# Reshaping a minibinder against a bacterial TPR protein

A tyrosine stands among the helices of this binding site, offering both a ring to pack against and a hydroxyl for hydrogen bonding. It belongs to the target, a bacterial tetratricopeptide repeat (TPR) protein.

Target sequence: MNKIFDPNNPIIKLCISGMELEESGNSEDAITMFHKAWHEASDDYERFIASYHIARIQKSVTDKLKWMETSLQCALKINDDNVKSAYPTLYLHIAKCYEKLGDSENAKRNYELSNSAKAAPADEGPFYHGTKADVYGKIKVQNFAKEKCRVLH

Starting minibinder, 91 residues: MKELEELSLKEKVEIVKEFLKDDPEGLELVKEFAKEGVDKRKELALKIAKKLDPEIAKEVAKHENFMIIMPKSDILEILIDLAEKYAEKKK

Computed backbone of the complex, before any changes:
């Protein structure tokens, strides 16, 4: 079931095409391609990848944060060694979003999670320790994070 | 004053080149990275990281499975953040 990082995976091909469009200055076409990848995604691996790319091309900090947190949520459901290699990047992007929003507490927390993910063994992924959702993900992410935290305790 | 993630790919390339200004081999790696497609991004990024600092190479290697699907711009952001961090430590 591990389709992540397979260049023959159709979702990966869509994301590669989107990256090439983005790099050539065709941002609108790139986001269309990433959204197509999201809508055609069949599992959490493909959703994690597609949402990461949607997030990257967002101009709104709040939209970027929403999509980065969506990507992290999908990755945490999988939590295998392949997906764990993305955690430093995902937490870093989220931290930078919170910093730009002036939310110093959540920025610091996510910078620490990013750094912890860099240092952690493969079998110890960073996970949501808090019982409270951050402000911008409260409705959708809070329920997932609370359930995940309860299970992992 | 632009944030790092708002810079163009070309602007990020120039920042990494500045860190490697005295390393002709490192400069060529960055030029090659800027031109290359998906297949070589990981290999070149790790070589550039090693030219910046052996400890940067160790940290970048933790991203290597994910780098296969990362755009050049995100890879360069990681390299720049680490290069700035390690330049501060050397002071």
């Amino acid at each position: 079931m591990n389709k992540i990082f397979d260049p023959n995976n159709p979702i990966i091909k869509l994301c590669i095409s989107g990256m090439e469009l983005e790099e050539s200055g065709n941002s609108e076409d790139a986001i269309t391609m990433f959204h197509k990848a999201w809508h055609e995604a069949s599992d959490d691996y493909e959703r994690f990848i597609a949402s990461y790319h949607i997030a990257r091309i967002q101009k709104s900090v709040t939209d970027k944060l929403k999509w980065m947190e969506t990507s992290l949520q999908c990755a945490l459901k999988i939590n295998d060694d392949n997906v764990k290699s993305a955690y430093p990047t995902l937490y870093l992007h989220i931290a930078k979003c919170y910093e730009k929003l002036g939310d110093s507490e959540n920025a610091k927390r996510n910078y620490e999670l990013s750094n912890s993910a860099k240092a952690a063994p493969a079998d110890e992924g960073p996970f949501y320790h808090g019982t409270k959702a951050d402000v911008y993900g409260k409705i959708k992410v809070q329920n997932f994070a609370k359930e995940k935290c309860r299970v992992l305790h | 004053m632009k944030e790092l993630e708002e810079l163009s790919l070309k602007e990020k390339v120039e920042i990494v080149k500045e860190f490697l200004k005295d390393d002709p081999e490192g400069l060529e790696l960055v030029k090659e990275f800027a031109k290359e497609g998906v297949d070589k991004r990981k290999e070149l990024a790790l070589k550039i990281a090693k030219k910046l600092d052996p400890e940067i190479a160790k940290e970048v290697a933790k991203h290597e499975n994910f780098m296969i699907i990362m755009p050049k711009s995100d890879i360069l952001e990681i390299l720049i953040d680490l290069a700035e961090k390690y330049a501060e430590k050397k002071k």

All structures and outcomes here are computed predictions, and real binding may differ.

At the start, the binder's Phe66, Pro71 and Asp74 all meet that tyrosine, target Tyr52, while the binder's Ile69 rests on target Phe5, Ile12 and Ile49. Below, target residues are labelled as such, and all others are the binder's.

## 1. Leu4Phe

The Leu4Phe variant is predicted to bind more strongly. In the N-terminal strand, leucine grazes target Lys96, whereas phenylalanine grazes target Lys100. The binder shifts, and Glu5 loses its salt bridge to target Lys100. These contacts do not explain the gain, but the mutant becomes the best design so far.

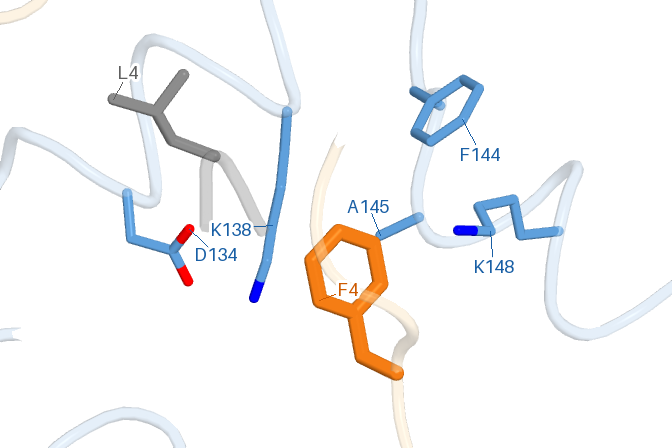
Leu4Phe, with the old binder laid onto the new pose, the old side chain gray, the new orange, and target Asp134, Lys138, Phe144 and Lys148 blue. Each close-up shows one of several predicted models, with close polar atoms joined by dashes; the description keeps to bonds found in a majority of the models.

## 2. Glu6Asp + Ala34Met + Glu64Gly

Note on Glu6Asp + Ala34Met + Glu64Gly: predicted binding stays about level. None of the original side chains holds a steady contact, and of their replacements only Gly64, in helix 4, brushes the target, at its Ser85. A shifted pose adds contacts, including a salt bridge from Lys72 to target Glu23, without net benefit. The mutant is set aside.

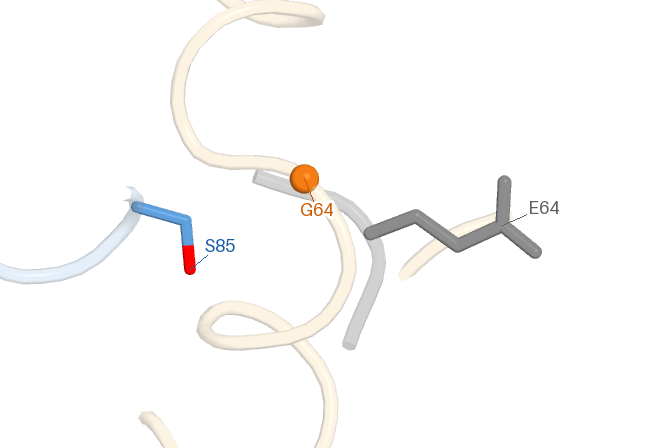
Glu64Gly beside target Ser85.

## 3. Lys58Glu + Ile68Lys + Ser73Glu

Little effect on affinity is expected from Lys58Glu + Ile68Lys + Ser73Glu. Positions 58 and 73 have no steady partner before or after. In helix 4, Lys68 skims target Phe5 and Met19 just as isoleucine does, suggesting a position exposed enough to tolerate a charge. Nothing is carried forward.

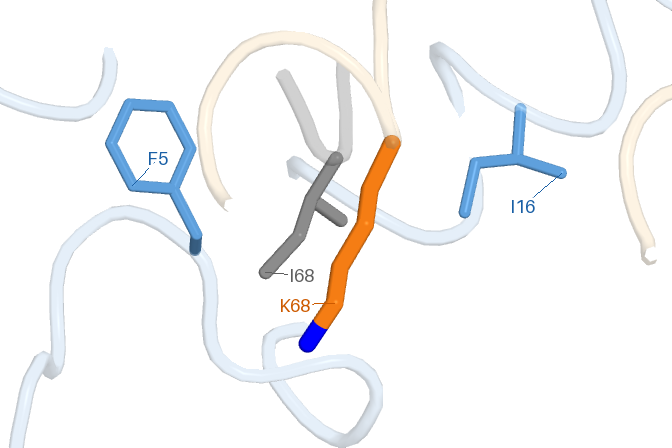
Ile68Lys with target Phe5 and Ile16.

## 4. Glu3Lys + Leu7Tyr + Ile68Met

The Glu3Lys + Leu7Tyr + Ile68Met variant is expected to bind about as strongly as the best design so far. Position 3 keeps a marginal contact with target Lys100, and loop position 7 stays unengaged. The flexible, nonpolar Met68 settles against target Phe5, but the set brings no advantage and is dropped.

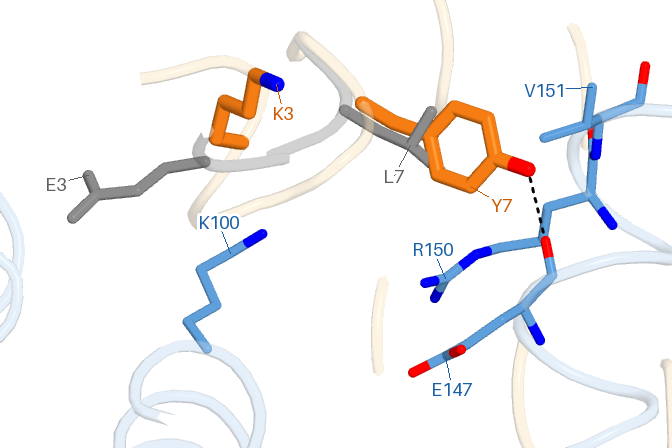
Leu7Tyr and Glu3Lys, with the old binder laid onto the new pose, near target Lys100, Glu147, Arg150 and Val151.

## 5. Ile78Val

With Ile78Val, predicted binding goes down. This helix 5 position trades a glancing contact with target Thr89 for faint ones with target Pro126 and Tyr128. As the binder moves, His63 leaves target Pro88, and Phe66 leaves target Tyr52 and Ala86. That lost packing may explain why removing one carbon matters. Ile78 stays.

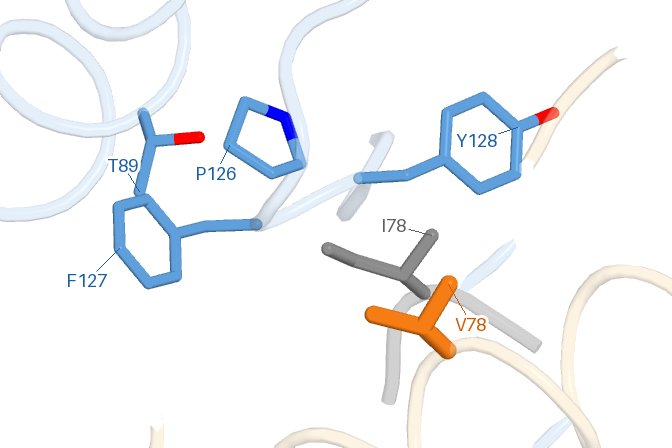
Ile78Val with target Thr89, Pro126, Phe127 and Tyr128.

## 6. Met1Tyr + Glu3Tyr + Glu36Leu

The predicted effect of Met1Tyr + Glu3Tyr + Glu36Leu on affinity is severely detrimental. Beforehand, Met1 and the loop residue Glu36 have no steady partner, and Glu3 only grazes target Val61 and Lys100. The mutant cannot be placed reliably on the target, so contacts cannot say which mutation does the harm. All are discarded.

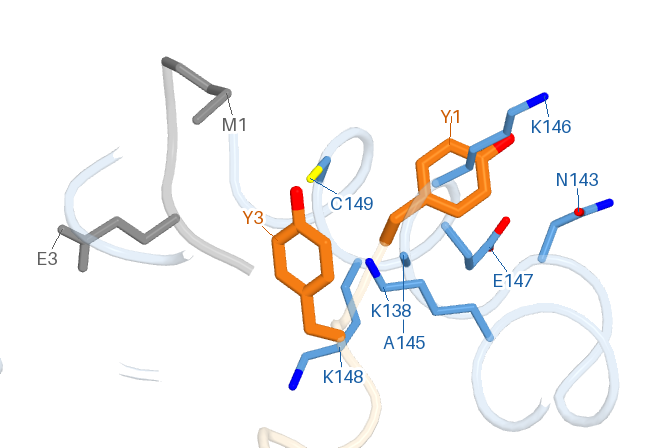
Met1Tyr and Glu3Tyr, with the mutant laid onto the earlier pose, near target Lys138, Asn143, Lys146 and Glu147.

## 7. Lys85Glu

The Lys85Glu variant is predicted to bind less strongly. Lys85, in helix 5, lies against target Phe127, while the shorter, oppositely charged glutamate only brushes target Lys140. Lysine's long hydrocarbon stem may suit the aromatic ring better. The shift also pulls His63 off target Pro88, and Phe66 off target Phe48 and Ser85. Lys85 is retained.

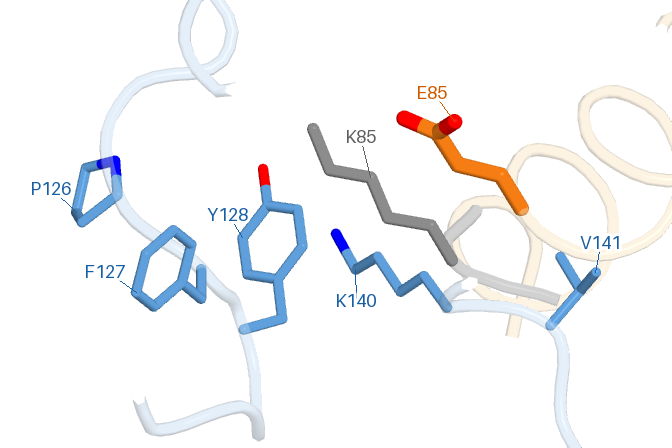
Lys85Glu with target Pro126, Phe127, Tyr128 and Lys140.

## 8. Met1Thr + Lys2Tyr + Asp39Asn

Note on Met1Thr + Lys2Tyr + Asp39Asn: computed binding goes up. Neither the strand positions nor position 39, in helix 3, touch the target steadily before or after. The pose changes and even loses some packing at His63 and Phe66, so the gain is unexplained. All three mutations join Leu4Phe in the best design so far.

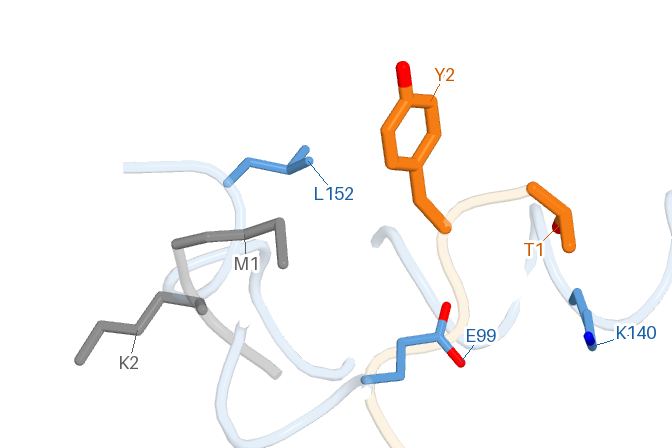
Lys2Tyr and Met1Thr, with the old binder laid onto the new pose, near target Glu99, Lys140 and Leu152.

## 9. His63Tyr + Asn65Gly + Ile69Val

The expected effect of His63Tyr + Asn65Gly + Ile69Val on affinity is beneficial. All three sit in helix 4. His63 hydrogen-bonds to the backbone of target Ser85, whereas the larger Tyr63 ring lies against target Ser85 and Pro88. Gly65 gives up most of asparagine's contact with target Phe5.

Val69 no longer reaches target Tyr52, but still nestles among target Phe5, Ile12 and Ile49, and its backbone still hydrogen-bonds to target His53. The helix may sit more comfortably, though no single mutation can take the credit. All three are kept.

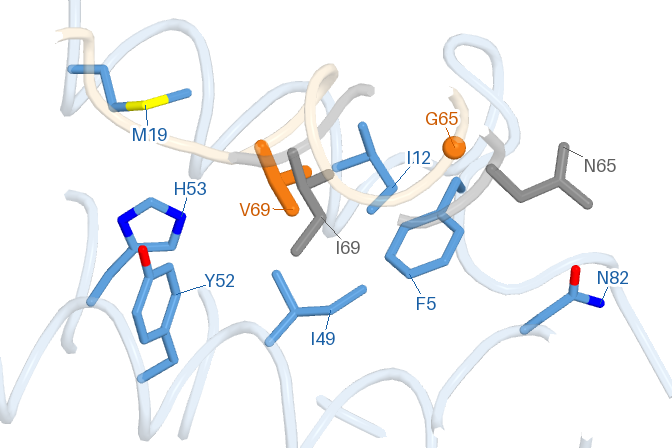
Ile69Val and Asn65Gly with target Phe5, Ile12, Ile49, Tyr52 and His53.

## 10. Ala34Met

The Ala34Met variant is modelled as binding more strongly. Position 34, in helix 2, has no steady contact either way, but the pose adjusts and Glu5 gains a salt bridge to target Arg150, so the benefit seems indirect. Mutant 2 includes the same mutation without gain, suggesting that the rest of the sequence matters. Met34 is carried forward.

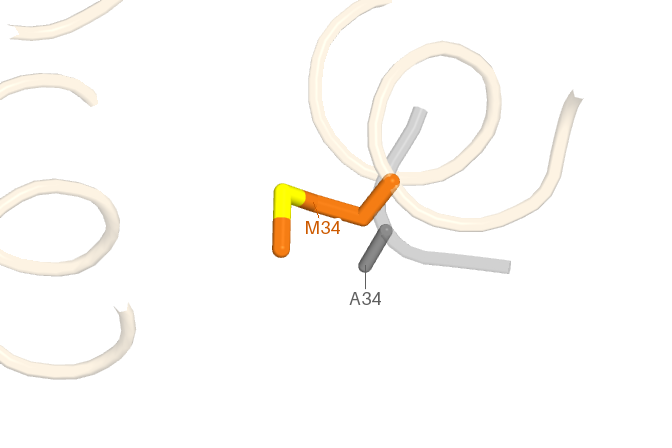
Ala34Met, with no target residue close enough to draw.

## 11. Lys58Glu + Pro71Gly + Ser73Glu

With Lys58Glu + Pro71Gly + Ser73Glu, predicted binding falls. Pro71, in the loop before helix 5, rests on target Tyr52 and Arg56, while glycine offers only a backbone hydrogen bond to that tyrosine. Glu73 gains a salt bridge to target Arg56 but approaches the like-charged target Glu22. Position 58 stays unengaged, and the N-terminal strand loses contacts.

Losing proline's packing and rigidity is a plausible cause, since mutant 3 tolerates the other two mutations, but Pro71Gly is not tested alone. The set is dropped.

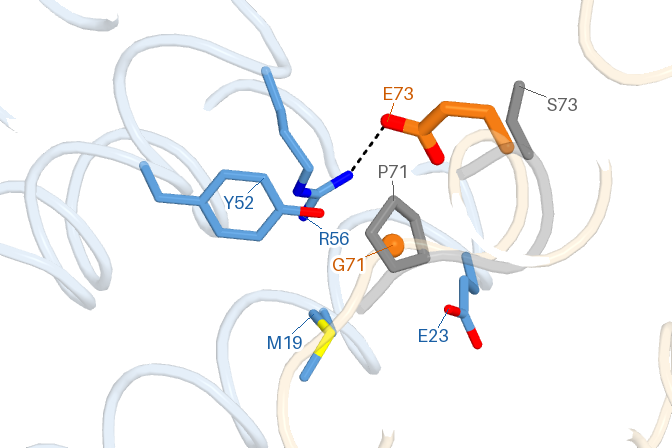
Pro71Gly and Ser73Glu with target Met19, Glu23, Tyr52 and Arg56.

## 12. Glu3Gln + Glu6Arg + Glu88Leu

The computed effect of Glu3Gln + Glu6Arg + Glu88Leu on affinity is detrimental. In the best design so far, Glu3 leans on target Leu152 and the loop residue Glu6 forms a salt bridge with target Lys100. Both interactions disappear, and Arg6 lands near the likewise positive target Lys146. Position 88 has no steady partner either way. The charge reversal may contribute, though it is not isolated. The glutamates stay.

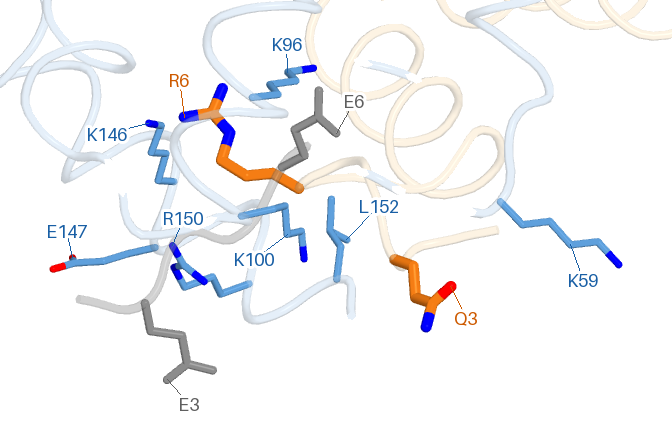
Glu6Arg and Glu3Gln with target Lys96, Lys100, Lys146 and Leu152.

## 13. Ser73Glu

The Ser73Glu variant is predicted to bind about as strongly as the best design so far. Neither side chain makes a steady contact from this helix 5 position, so the salt bridge of mutant 11 does not recur. Ser73Glu alone is thus unlikely to explain that mutant's decline. Ser73 stays.

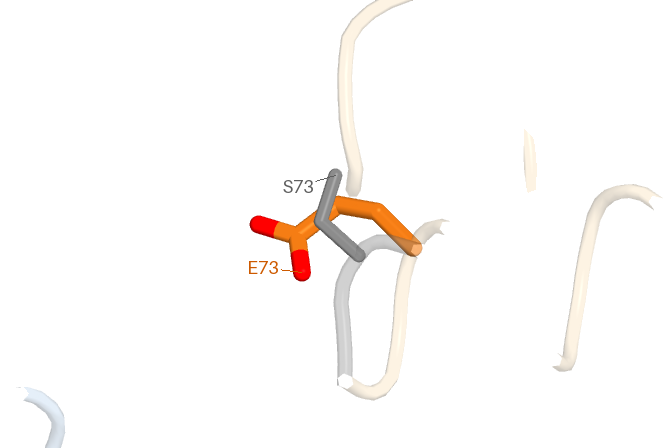
Ser73Glu, with no target residue near enough to show.

## 14. Phe66His

Note on Phe66His: predicted binding drops sharply. From helix 4, phenylalanine fills a pocket lined by target Phe5, Phe48, Tyr52, Ala86 and Thr89. Histidine retains only target Phe5 and Ala86, and Glu3 and Glu5 lose contacts as the binder moves. A smaller, more polar ring probably suits this largely hydrophobic pocket poorly. Phe66 is retained.

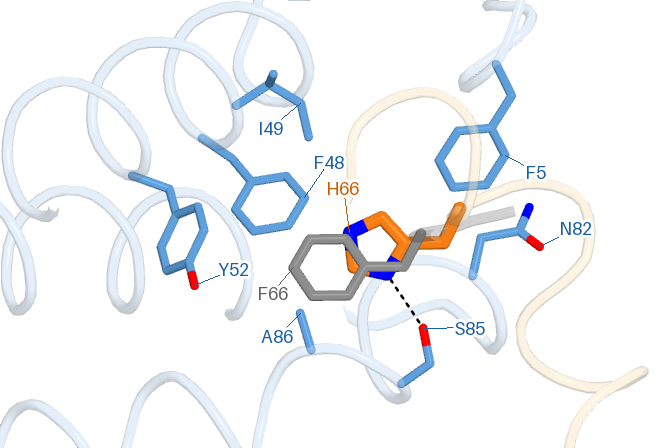
Phe66His among target Phe5, Phe48, Tyr52 and Ala86.

## 15. Thr1Tyr + Phe4Asp + Ile78Asn

Thr1Tyr + Phe4Asp + Ile78Asn is expected to be detrimental to affinity. Phe4 by now lies against target Lys96, Glu99, Lys100 and Glu147, whereas the short aspartate just grazes target Lys100. Tyr1 loses threonine's faint contact with target Leu152, and Glu3 and Glu5 also lose partners. Asn78 turns a light touch on target Thr89 into a hydrogen bond. The loosened strand may outweigh that bond, but the mutations cannot be judged separately. None is kept.

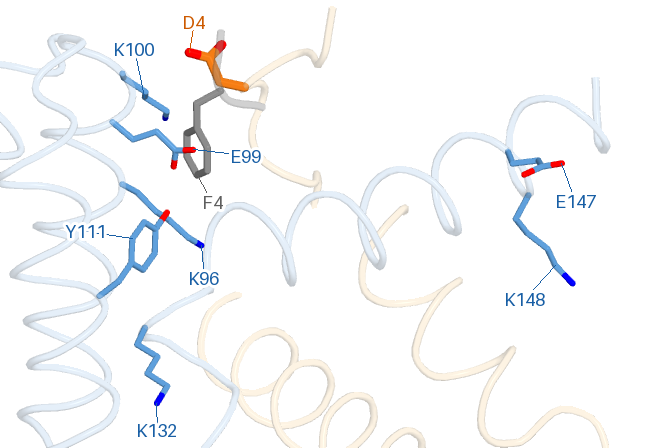
Phe4Asp with target Lys96, Glu99, Lys100 and Glu147.

## The final design and what the target wants

The best design overall is mutant 10, predicted to bind far better than the start, with a confidently modelled interface. It carries Met1Thr + Lys2Tyr + Leu4Phe + Ala34Met + Asp39Asn + His63Tyr + Asn65Gly + Ile69Val.

Final sequence: TYEFEELSLKEKVEIVKEFLKDDPEGLELVKEFMKEGVNKRKELALKIAKKLDPEIAKEVAKYEGFMIVMPKSDILEILIDLAEKYAEKKK

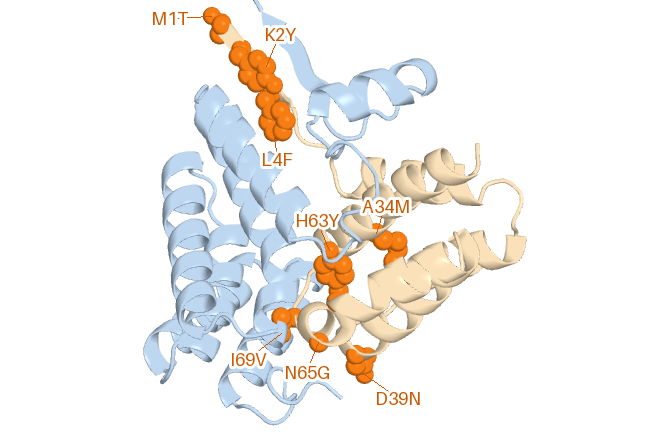
The final complex, with the target pale blue, the binder pale orange, and side chains that differ from the start as orange spheres.

The predictions favor a hydrophobic centre around target Phe5, Phe48 and Tyr52. The clearest case is phenylalanine at binder position 66, accompanied by a branched nonpolar residue at 69 and, less certainly, proline at 71. Polar contacts, not tested by mutation, surround it: Asp74 hydrogen-bonds to target Tyr52 and His93, while Arg41, Glu77 and Asp81 pair with target Glu23, Lys96 and Lys118, respectively.

Near the N-terminus, the predictions favor aromatic and acidic side chains. Phe4 helps on its own, Tyr2 ends up along target Cys149 to Val151, and Glu5 and Glu6 pair with target Arg150 and Lys100. Met34, Ile78 and Lys85 are also preferred, perhaps for their influence on the pose, while positions 68 and 73 appear tolerant.

Above all, the predictions argue against a smaller, polar ring at 66. They also disfavor valine at 78, glutamate at 85 and, on evidence from combined mutations only, aspartate at 4, arginine at 6, glycine at 71 and the set Met1Tyr + Glu3Tyr + Glu36Leu.